The surface this binder covers is a patch of strands, with adjoining helix and loop residues, on a phage head-tail adaptor from Rhodobacterales. It mixes aromatic and aliphatic side chains with polar and charged ones. The binder is an 85-residue minibinder. All structures and outcomes here are computed predictions, so experiments might show something different.

Target sequence: MKITDLDHVCSLQERVEADDGYGNKRGDFQEVFRDWGGFRFLRGGEGVIESRLASKQPAILTLRSTAQAKTIAPHWRVVAGGRAYEVKEQPRPTDDRMFLEILVEAVPIGG

Starting binder sequence: SPIEEAALVAFKKLLEVPNFQDINKQLLSDDQKSVVMLHLLITEGVKDIRTEEDFNELVNDLSKYFPQFSKDFLRMGIRLVRAQQ

Backbone model:
């Protein structure tokens, strides 16, 4: 991994429950923090894309291993480069523990 | 080296800036991105230094990501950040 590949400003966001009194679980995402990150896209855009798989673009997001980054959890949102991604799994540290790797999935255009 | 001399100037300027999140990546060369990332990694890494062994471990880990910088330069960068605290 080249360190200059971590050059996207990522907005790490958590859905907060909206207190509307209706029992509605549709809260808005709020930014918890920003950090530089890098994306490594898994299958899809570079190879064969079946139409029924085109709506899912998995990627590995790499972030610095900070106290805030360790709090990232499934269903958080990442916004970077005008695109949105859903966090699919909790972060996993790299071998030297300087970075976290996070499985994310791009939000479909229709979604 | 000339690369390290330029990086030192940029690194010292970053010590004066409280928040890197506002830096637009489109305005940075790869060399500038490297210096920003070095500063960010040192700022986090110094929080865990308790012994000389921890210091040396951080230097070794940083050297893997910054082959353009000598370990002596990396040690100086760590000392500069620690001196601000």
């Amino acid at each position: 991994m080249k360190i200059t590949d971590l050059d996207h400003v990522c907005s790490l966001q958590e859905r907060v429950e909206a207190d509307d009194g209706y029992g509605n679980k549709r809260g808005d995402f709020q930014e918890v923090f920003r950090d530089w990150g890098g994306f490594r896209f898994l299958r899809g855009g570079e190879g064969v894309i079946e139409s029924r798989l085109a709506s899912k673009q998995p990627a590995i997001l790499t972030l610095r291993s900070t106290a805030q980054a360790k709090t990232i959890a499934p269903h958080w949102r990442v916004v970077a480069g005008g695109r949105a991604y859903e966090v699919k799994e909790q972060p996993r540290p790299t071998d030297d523990r300087m970075f976290l790797e996070i499985l994310v999935e791009a939000v479909p255009i229709g979604g | 080296s000339p690369i390290e001399e330029a990086a030192l100037v940029a690194f010292k300027k970053l010590l004066e800036v409280p928040n890197f999140q506002d830096i637009n990546k489109q305005l940075l060369s790869d060399d500038q991105k490297s210096v920003v990332m070095l500063h960010l990694l040192i700022t986090e890494g110094v929080k865990d230094i308790r012994t000389e062994e921890d210091f040396n471990e951080l230097v070794n880990d940083l050297s893997k990501y910054f082959p353009q910088f000598s370990k002596d330069f990396l040690r100086m960068g760590i000392r500069l950040v620690r001196a601000q605290q």

The binder meets the target through helix 2, helix 3 and the loops beside them. Every edit is made in the binder, and each mutant is compared with the reference, meaning the best design so far, initially the starting binder.

Is M37R predicted to be affinity-enhancing, affinity-reducing or neutral? Strongly affinity-reducing. In the reference, M37 on helix 2 nestles among the target's I3, L6, W36 and R64. The mutant cannot be placed reliably on the target, probably because arginine brings a charge into a largely nonpolar site, next to the already positive R64.

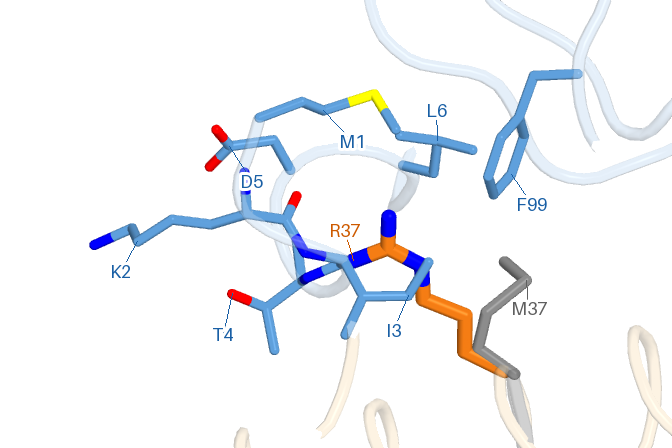
M37R laid onto the reference pose near the target's I3, L6 and F99, with the old side chain gray, the new one orange and target residues blue. Dashes in these pictures mark polar contacts in a single prediction; the text counts only contacts that most of the models share.

If we make E44Q, do we lose affinity? Yes, predicted affinity falls sharply. E44 on helix 2 rests against the target's T66, and with glutamine no convincing complex emerges. The side chains are similar in size, which suggests that the negative charge matters, although the T66 contact does not show why.

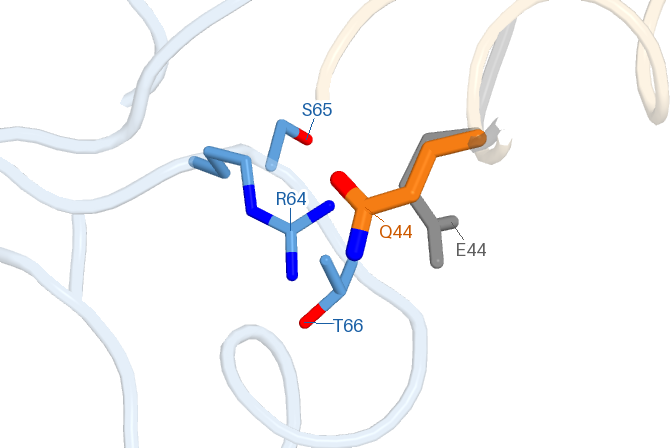
E44Q laid onto the reference pose, with the target's R64, S65 and T66.

Does D30Y tend to improve or spoil binding? It is predicted to spoil it badly. D30 on helix 2 lies against the target's T4, whereas the mutant has no dependable binding position. A bulky ring may be a poor substitute for a short acidic side chain here.

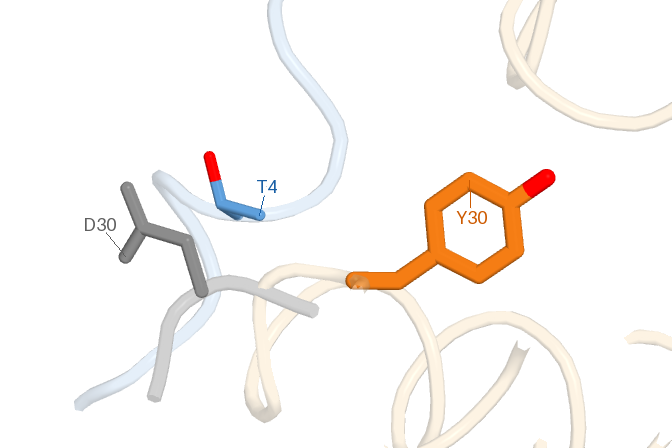
D30Y laid onto the reference pose, beside the target's T4.

Would you class L62K as enhancing, reducing or neutral for affinity? Reducing, by a wide computed margin. L62 on helix 3 only grazes the target's M98, yet lysine leaves the arrangement of the complex uncertain. So faint a contact hardly explains the loss, and leucine may instead support the binder's own fold.

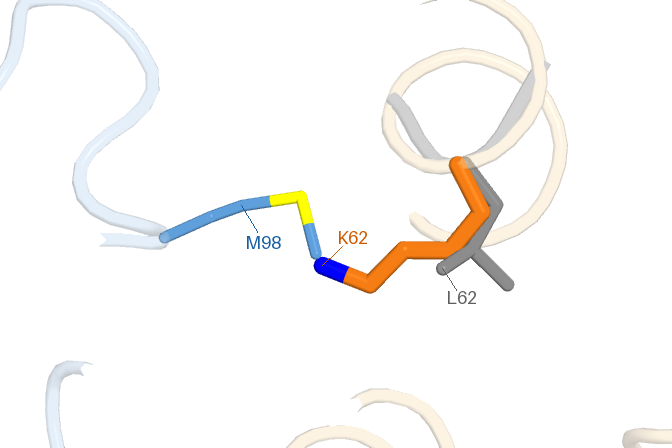
L62K laid onto the reference pose, beside the target's M98.

If we make M37Q, does affinity drop? Yes, modelled affinity falls. Glutamine keeps methionine's contacts with the target's I3 and W36 and forms a hydrogen bond to the backbone of L6, but gives up the packing against L6 and R64. The binder's Y65 also loses touch with the target's I3. The new polar bond apparently cannot repay the lost nonpolar packing.

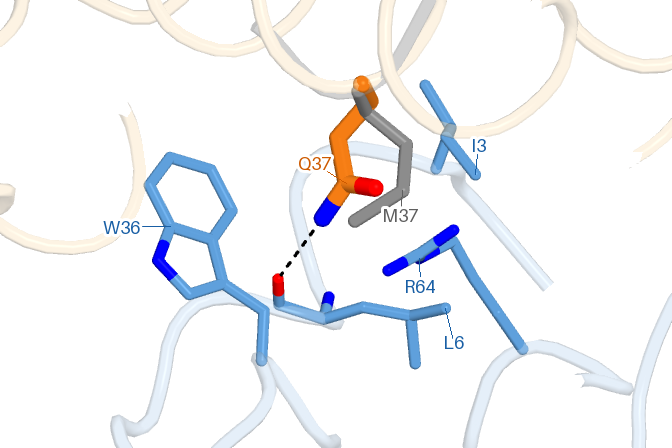
M37Q among the target's I3, L6, W36 and R64.

Is L41F likely to help or harm binding? It is expected to harm it greatly. L41 on helix 2 fits against the target's R64, M98 and F99, and the mutant finds no trustworthy fit. Phenylalanine is also hydrophobic, so the likely trouble is the size and shape of its ring.

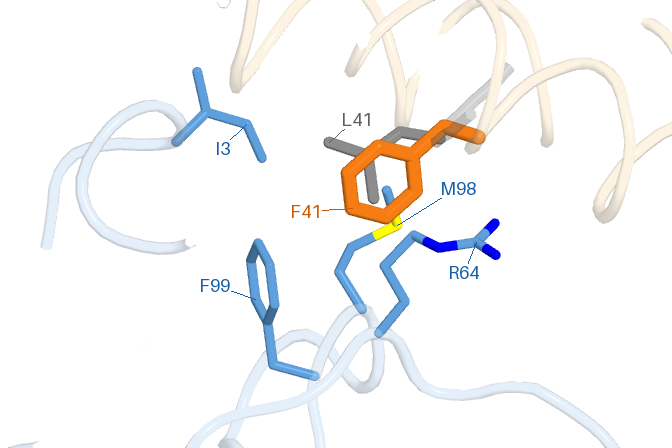
L41F with the target's I3, R64, M98 and F99.

Does F20P count as affinity-enhancing, affinity-reducing or neutral? Neutral in the prediction, so the reference stays. F20, in the loop before helix 2, has no lasting contact with the target. Proline brushes the target's W36, and the binder's L40 gains contact with that ring, without a clear benefit.

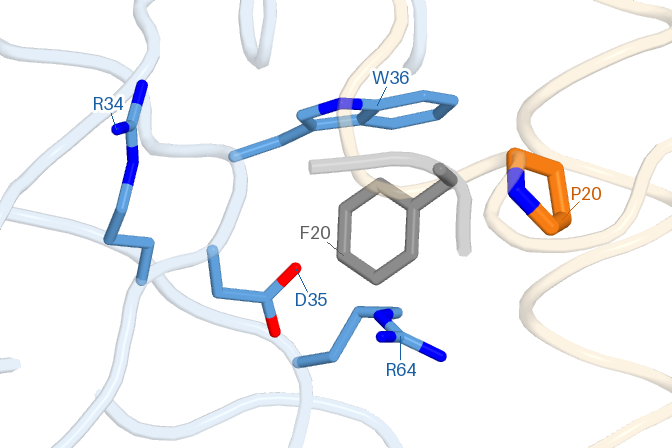
F20P with the target's R34, D35, W36 and R64.

Do we lose affinity with L40E? Yes, the predicted loss is large. L40 on helix 2 leans on the target's R64 and hydrogen-bonds to it through its own backbone. Glutamate might seem a natural partner for arginine, but no reliable complex results. The position seems to need leucine's nonpolar reach more than an opposite charge.

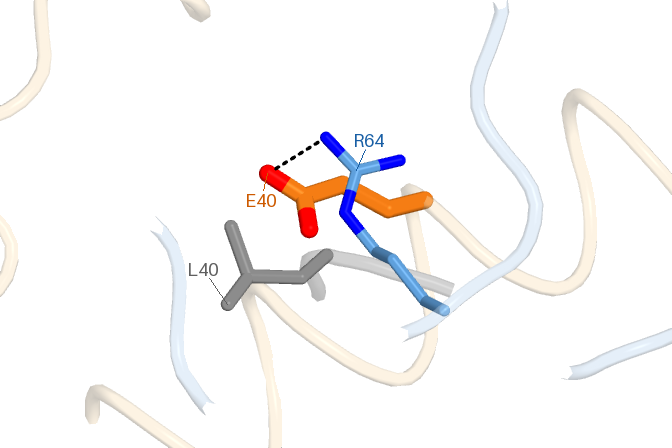
L40E beside the target's R64.

Would E44Y improve binding or spoil it? It spoils modelled binding severely. Where E44 meets the target's T66 in the reference, the mutant has no well-defined interface. Both an amide and an aromatic ring fare poorly here, consistent with a need for the carboxylate, perhaps because the target's positive R64 is nearby.

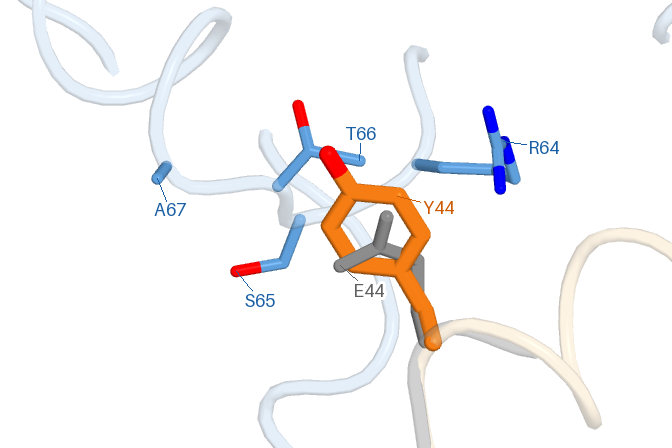
E44Y laid onto the reference pose, with the target's R64, S65, T66 and A67.

How should we classify the effect of D30S on affinity? As strongly reducing, by prediction. The reference has D30 against the target's T4, while the mutant cannot be positioned with any certainty. Since small serine fails as well as large tyrosine, bulk alone is an unlikely cause. Aspartate's charge may matter, but the contact leaves this unexplained.

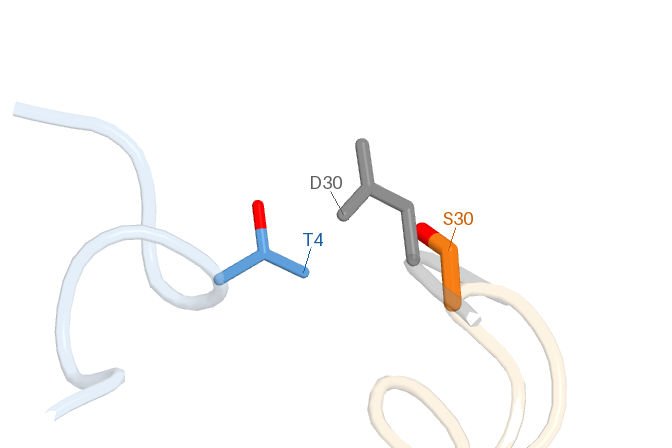
D30S beside the target's T4.

If we make Y65W, do we give up affinity? Yes, computed affinity falls steeply. Y65 on helix 3 touches the target's M1, I3, D96, M98 and F99 and hydrogen-bonds to D96. Tryptophan yields no credible complex, plausibly because it is larger and lacks tyrosine's hydroxyl, making that blend of packing and polar bonding hard to reproduce.

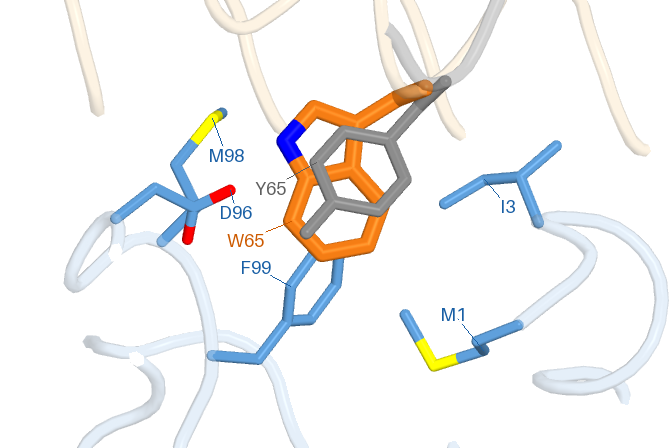
Y65W laid onto the reference pose, with the target's M1, I3, D96, M98 and F99.

Does D61N tend to strengthen or weaken binding? It strengthens predicted binding, and this mutant becomes the reference. D61 on helix 3 contacts the target's M98 but sits close to the target's D96, another negative charge. Asparagine keeps the M98 contact with a similar shape and no charge, which probably relieves repulsion. Elsewhere, the backbone of the binder's Q21 gains a hydrogen bond to the target's W36.

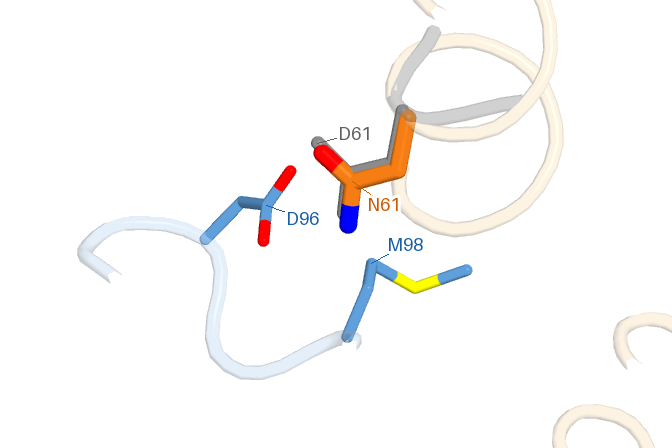
D61N with the target's D96 and M98.

Added to D61N, is L62W enhancing, reducing or neutral? It greatly reduces expected affinity. Leucine's faint contact with the target's M98 gives way to a complex with no settled arrangement. Both charged lysine and bulky tryptophan do poorly, suggesting that the binder needs a moderately sized nonpolar residue here, possibly for its internal packing.

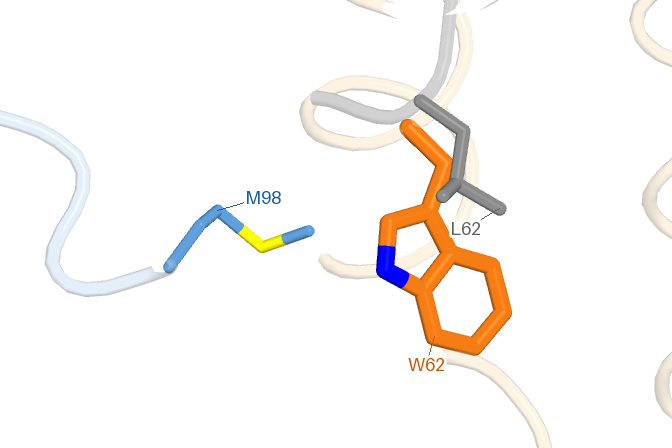
L62W beside the target's M98.

Does making Q21E cost us affinity? No, predicted affinity is about the same, and the reference is unchanged. This loop position loses its backbone hydrogen bond to the target's W36, and glutamate only skims the target's R34. Meanwhile the binder's K25 gains contact with W36, which may offset the loss.

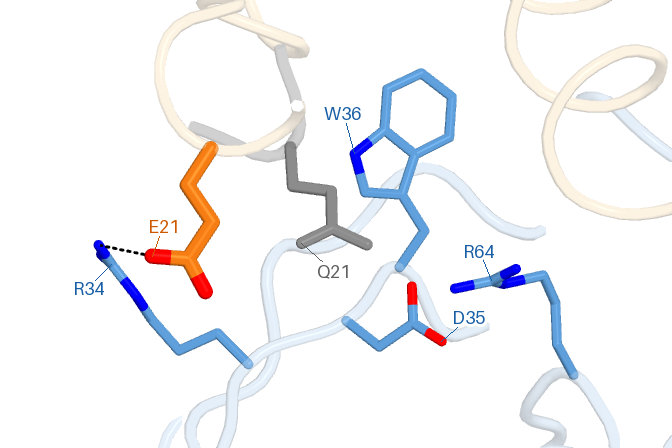
Q21E with the target's R34, D35, W36 and R64.

Should we expect K25P to improve or spoil binding? It improves modelled binding, making D61N/K25P the reference. K25, in the same loop, lies against the target's D7 and H8, and proline keeps those contacts while adding W36. The backbone of the binder's I23 now hydrogen-bonds to W36, and the binder's Q26 to the backbone of D7.

The binder's K33 loses its packing and salt bridge with the target's D7 and touches T4 instead. Proline restricts backbone motion, so it may hold the loop in a shape whose new contacts outweigh the lost charge pair.

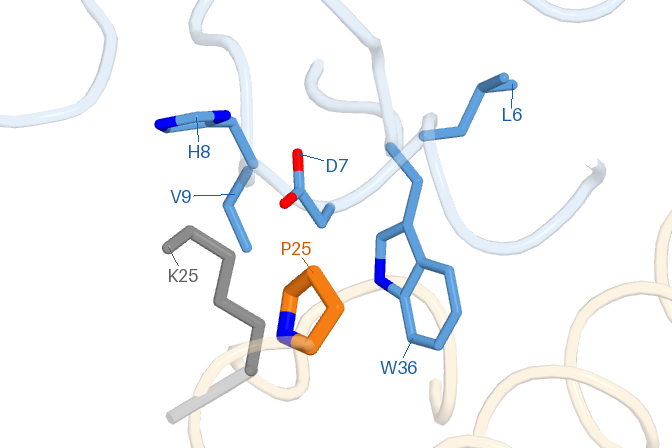
K25P with the target's L6, D7, H8, V9 and W36.

On this reference, is F20P affinity-enhancing, affinity-reducing or neutral? Enhancing, in the prediction, and D61N/K25P/F20P becomes the reference. Phenylalanine and proline alike only brush the target's W36, and the changes lie elsewhere. The binder's Q21 settles against the target's D35 and the binder's L40 against W36, while its K33 leaves the target's T4.

The same edit is neutral on the starting binder, so its value appears to depend on D61N, K25P or both. Perhaps this proline helps only once the loop is suitably arranged.

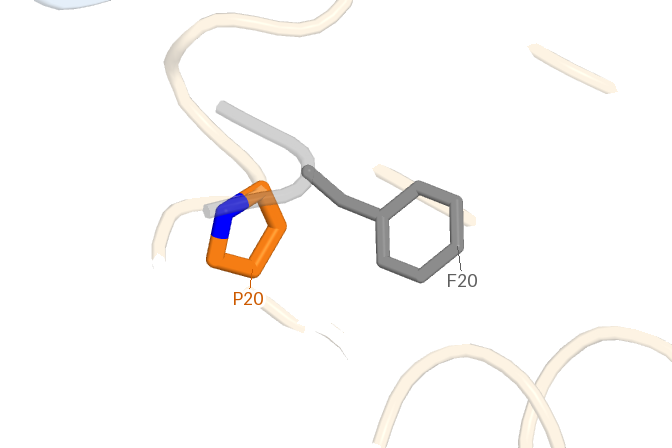
F20P, with no target residue close enough to be drawn.

If we make F66Y, is affinity lost? No, computed affinity is roughly kept, and the edit is not carried forward. Either ring at this loop position after helix 3 rests on the target's I3. The added hydroxyl finds no partner on the target, and the binder's Y65 loses contact with the target's M98 at no evident cost.

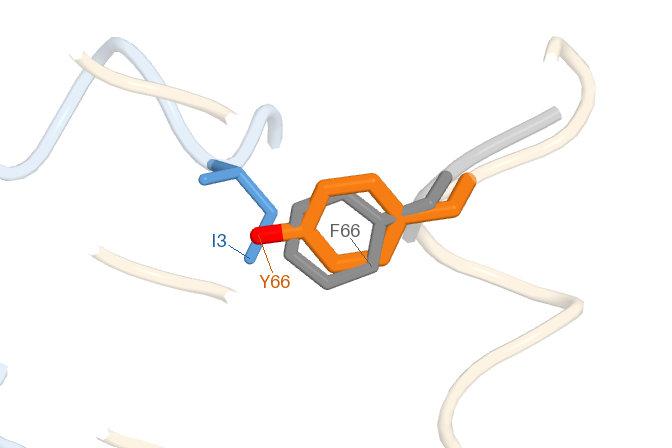
F66Y beside the target's I3.

Does L15F tend to help or hinder binding? It seems to do neither in the prediction, so the reference stands. Neither side chain at this helix 1 position makes steady contact with the target. The binder's L40 loses its contact with the target's W36, with little apparent effect.

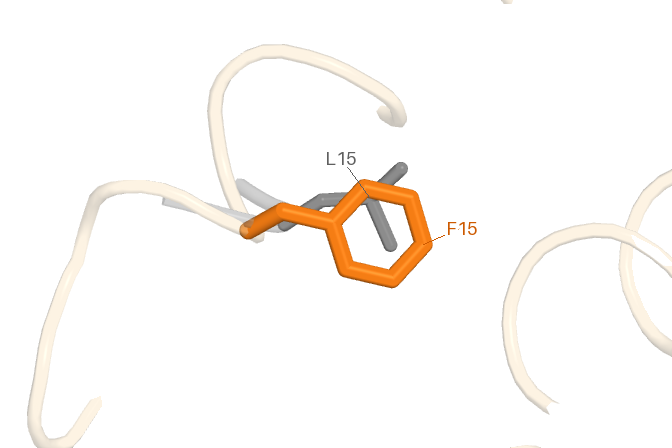
L15F, with no target residue near enough to be shown.

Would you call L40V affinity-enhancing, affinity-reducing or neutral? Strongly reducing, as modelled. Valine still touches the target's R64, but leucine's contact with W36 and its backbone hydrogen bond to R64 are gone. The binder's Q21 and I23 also stop packing against the target's D35 and W36, respectively. Valine is shorter and less suited to a helix, so together with L40E this suggests that both shape and nonpolar character matter.

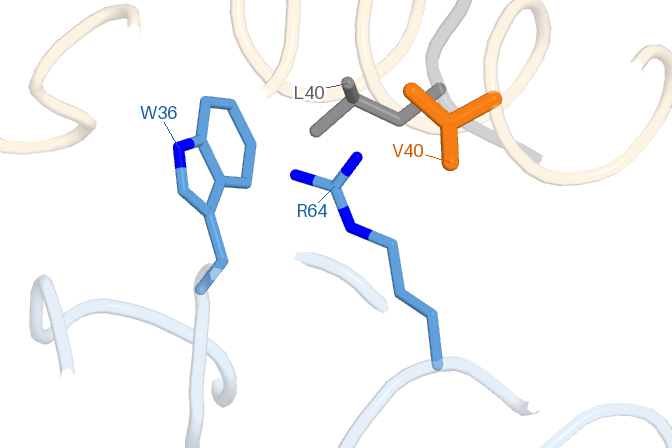
L40V with the target's W36 and R64.

The best design overall is D61N/K25P/F20P, which is predicted to bind far better than the starting binder and has a confidently modelled interface.

Final binder sequence: SPIEEAALVAFKKLLEVPNPQDINPQLLSDDQKSVVMLHLLITEGVKDIRTEEDFNELVNNLSKYFPQFSKDFLRMGIRLVRAQQ

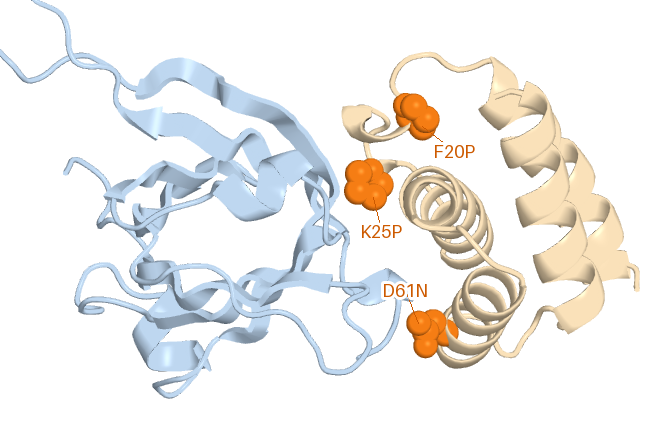
The whole final complex, with the target pale blue, the binder pale orange and the side chains that differ from the start as orange spheres.

Against this target, the predictions favor a closely fitted nonpolar center on binder helix 2. M37 lies among the target's I3, L6, W36 and R64, L40 spans W36 and R64, and L41 meets R64, M98 and F99. On helix 3, they favor tyrosine at 65, which combines broad packing with a hydrogen bond to the target's D96, and neutral asparagine at 61 near that same acid. They also favor keeping the binder's D30, E44 and L62, whose modest contacts understate how poorly the tested replacements fare.

In the binder's loop, the predictions favor proline at 25 and, alongside the other retained edits, at 20, with the backbones of Q21 and I23 hydrogen-bonding to the target's W36. Salt bridges from the binder's D22 to the target's R34 and from its K64 to the target's D96 also appear, though neither position is varied. Binder positions 15, 21 and 66 tolerate the edits tried. The changes predicted to be worth avoiding are polar or charged side chains at 37, 40 and 62, larger aromatics at 41, 62 and 65, a shorter branched residue at 40, loss of the acids at 30 and 44, and a negative charge beside the target's D96.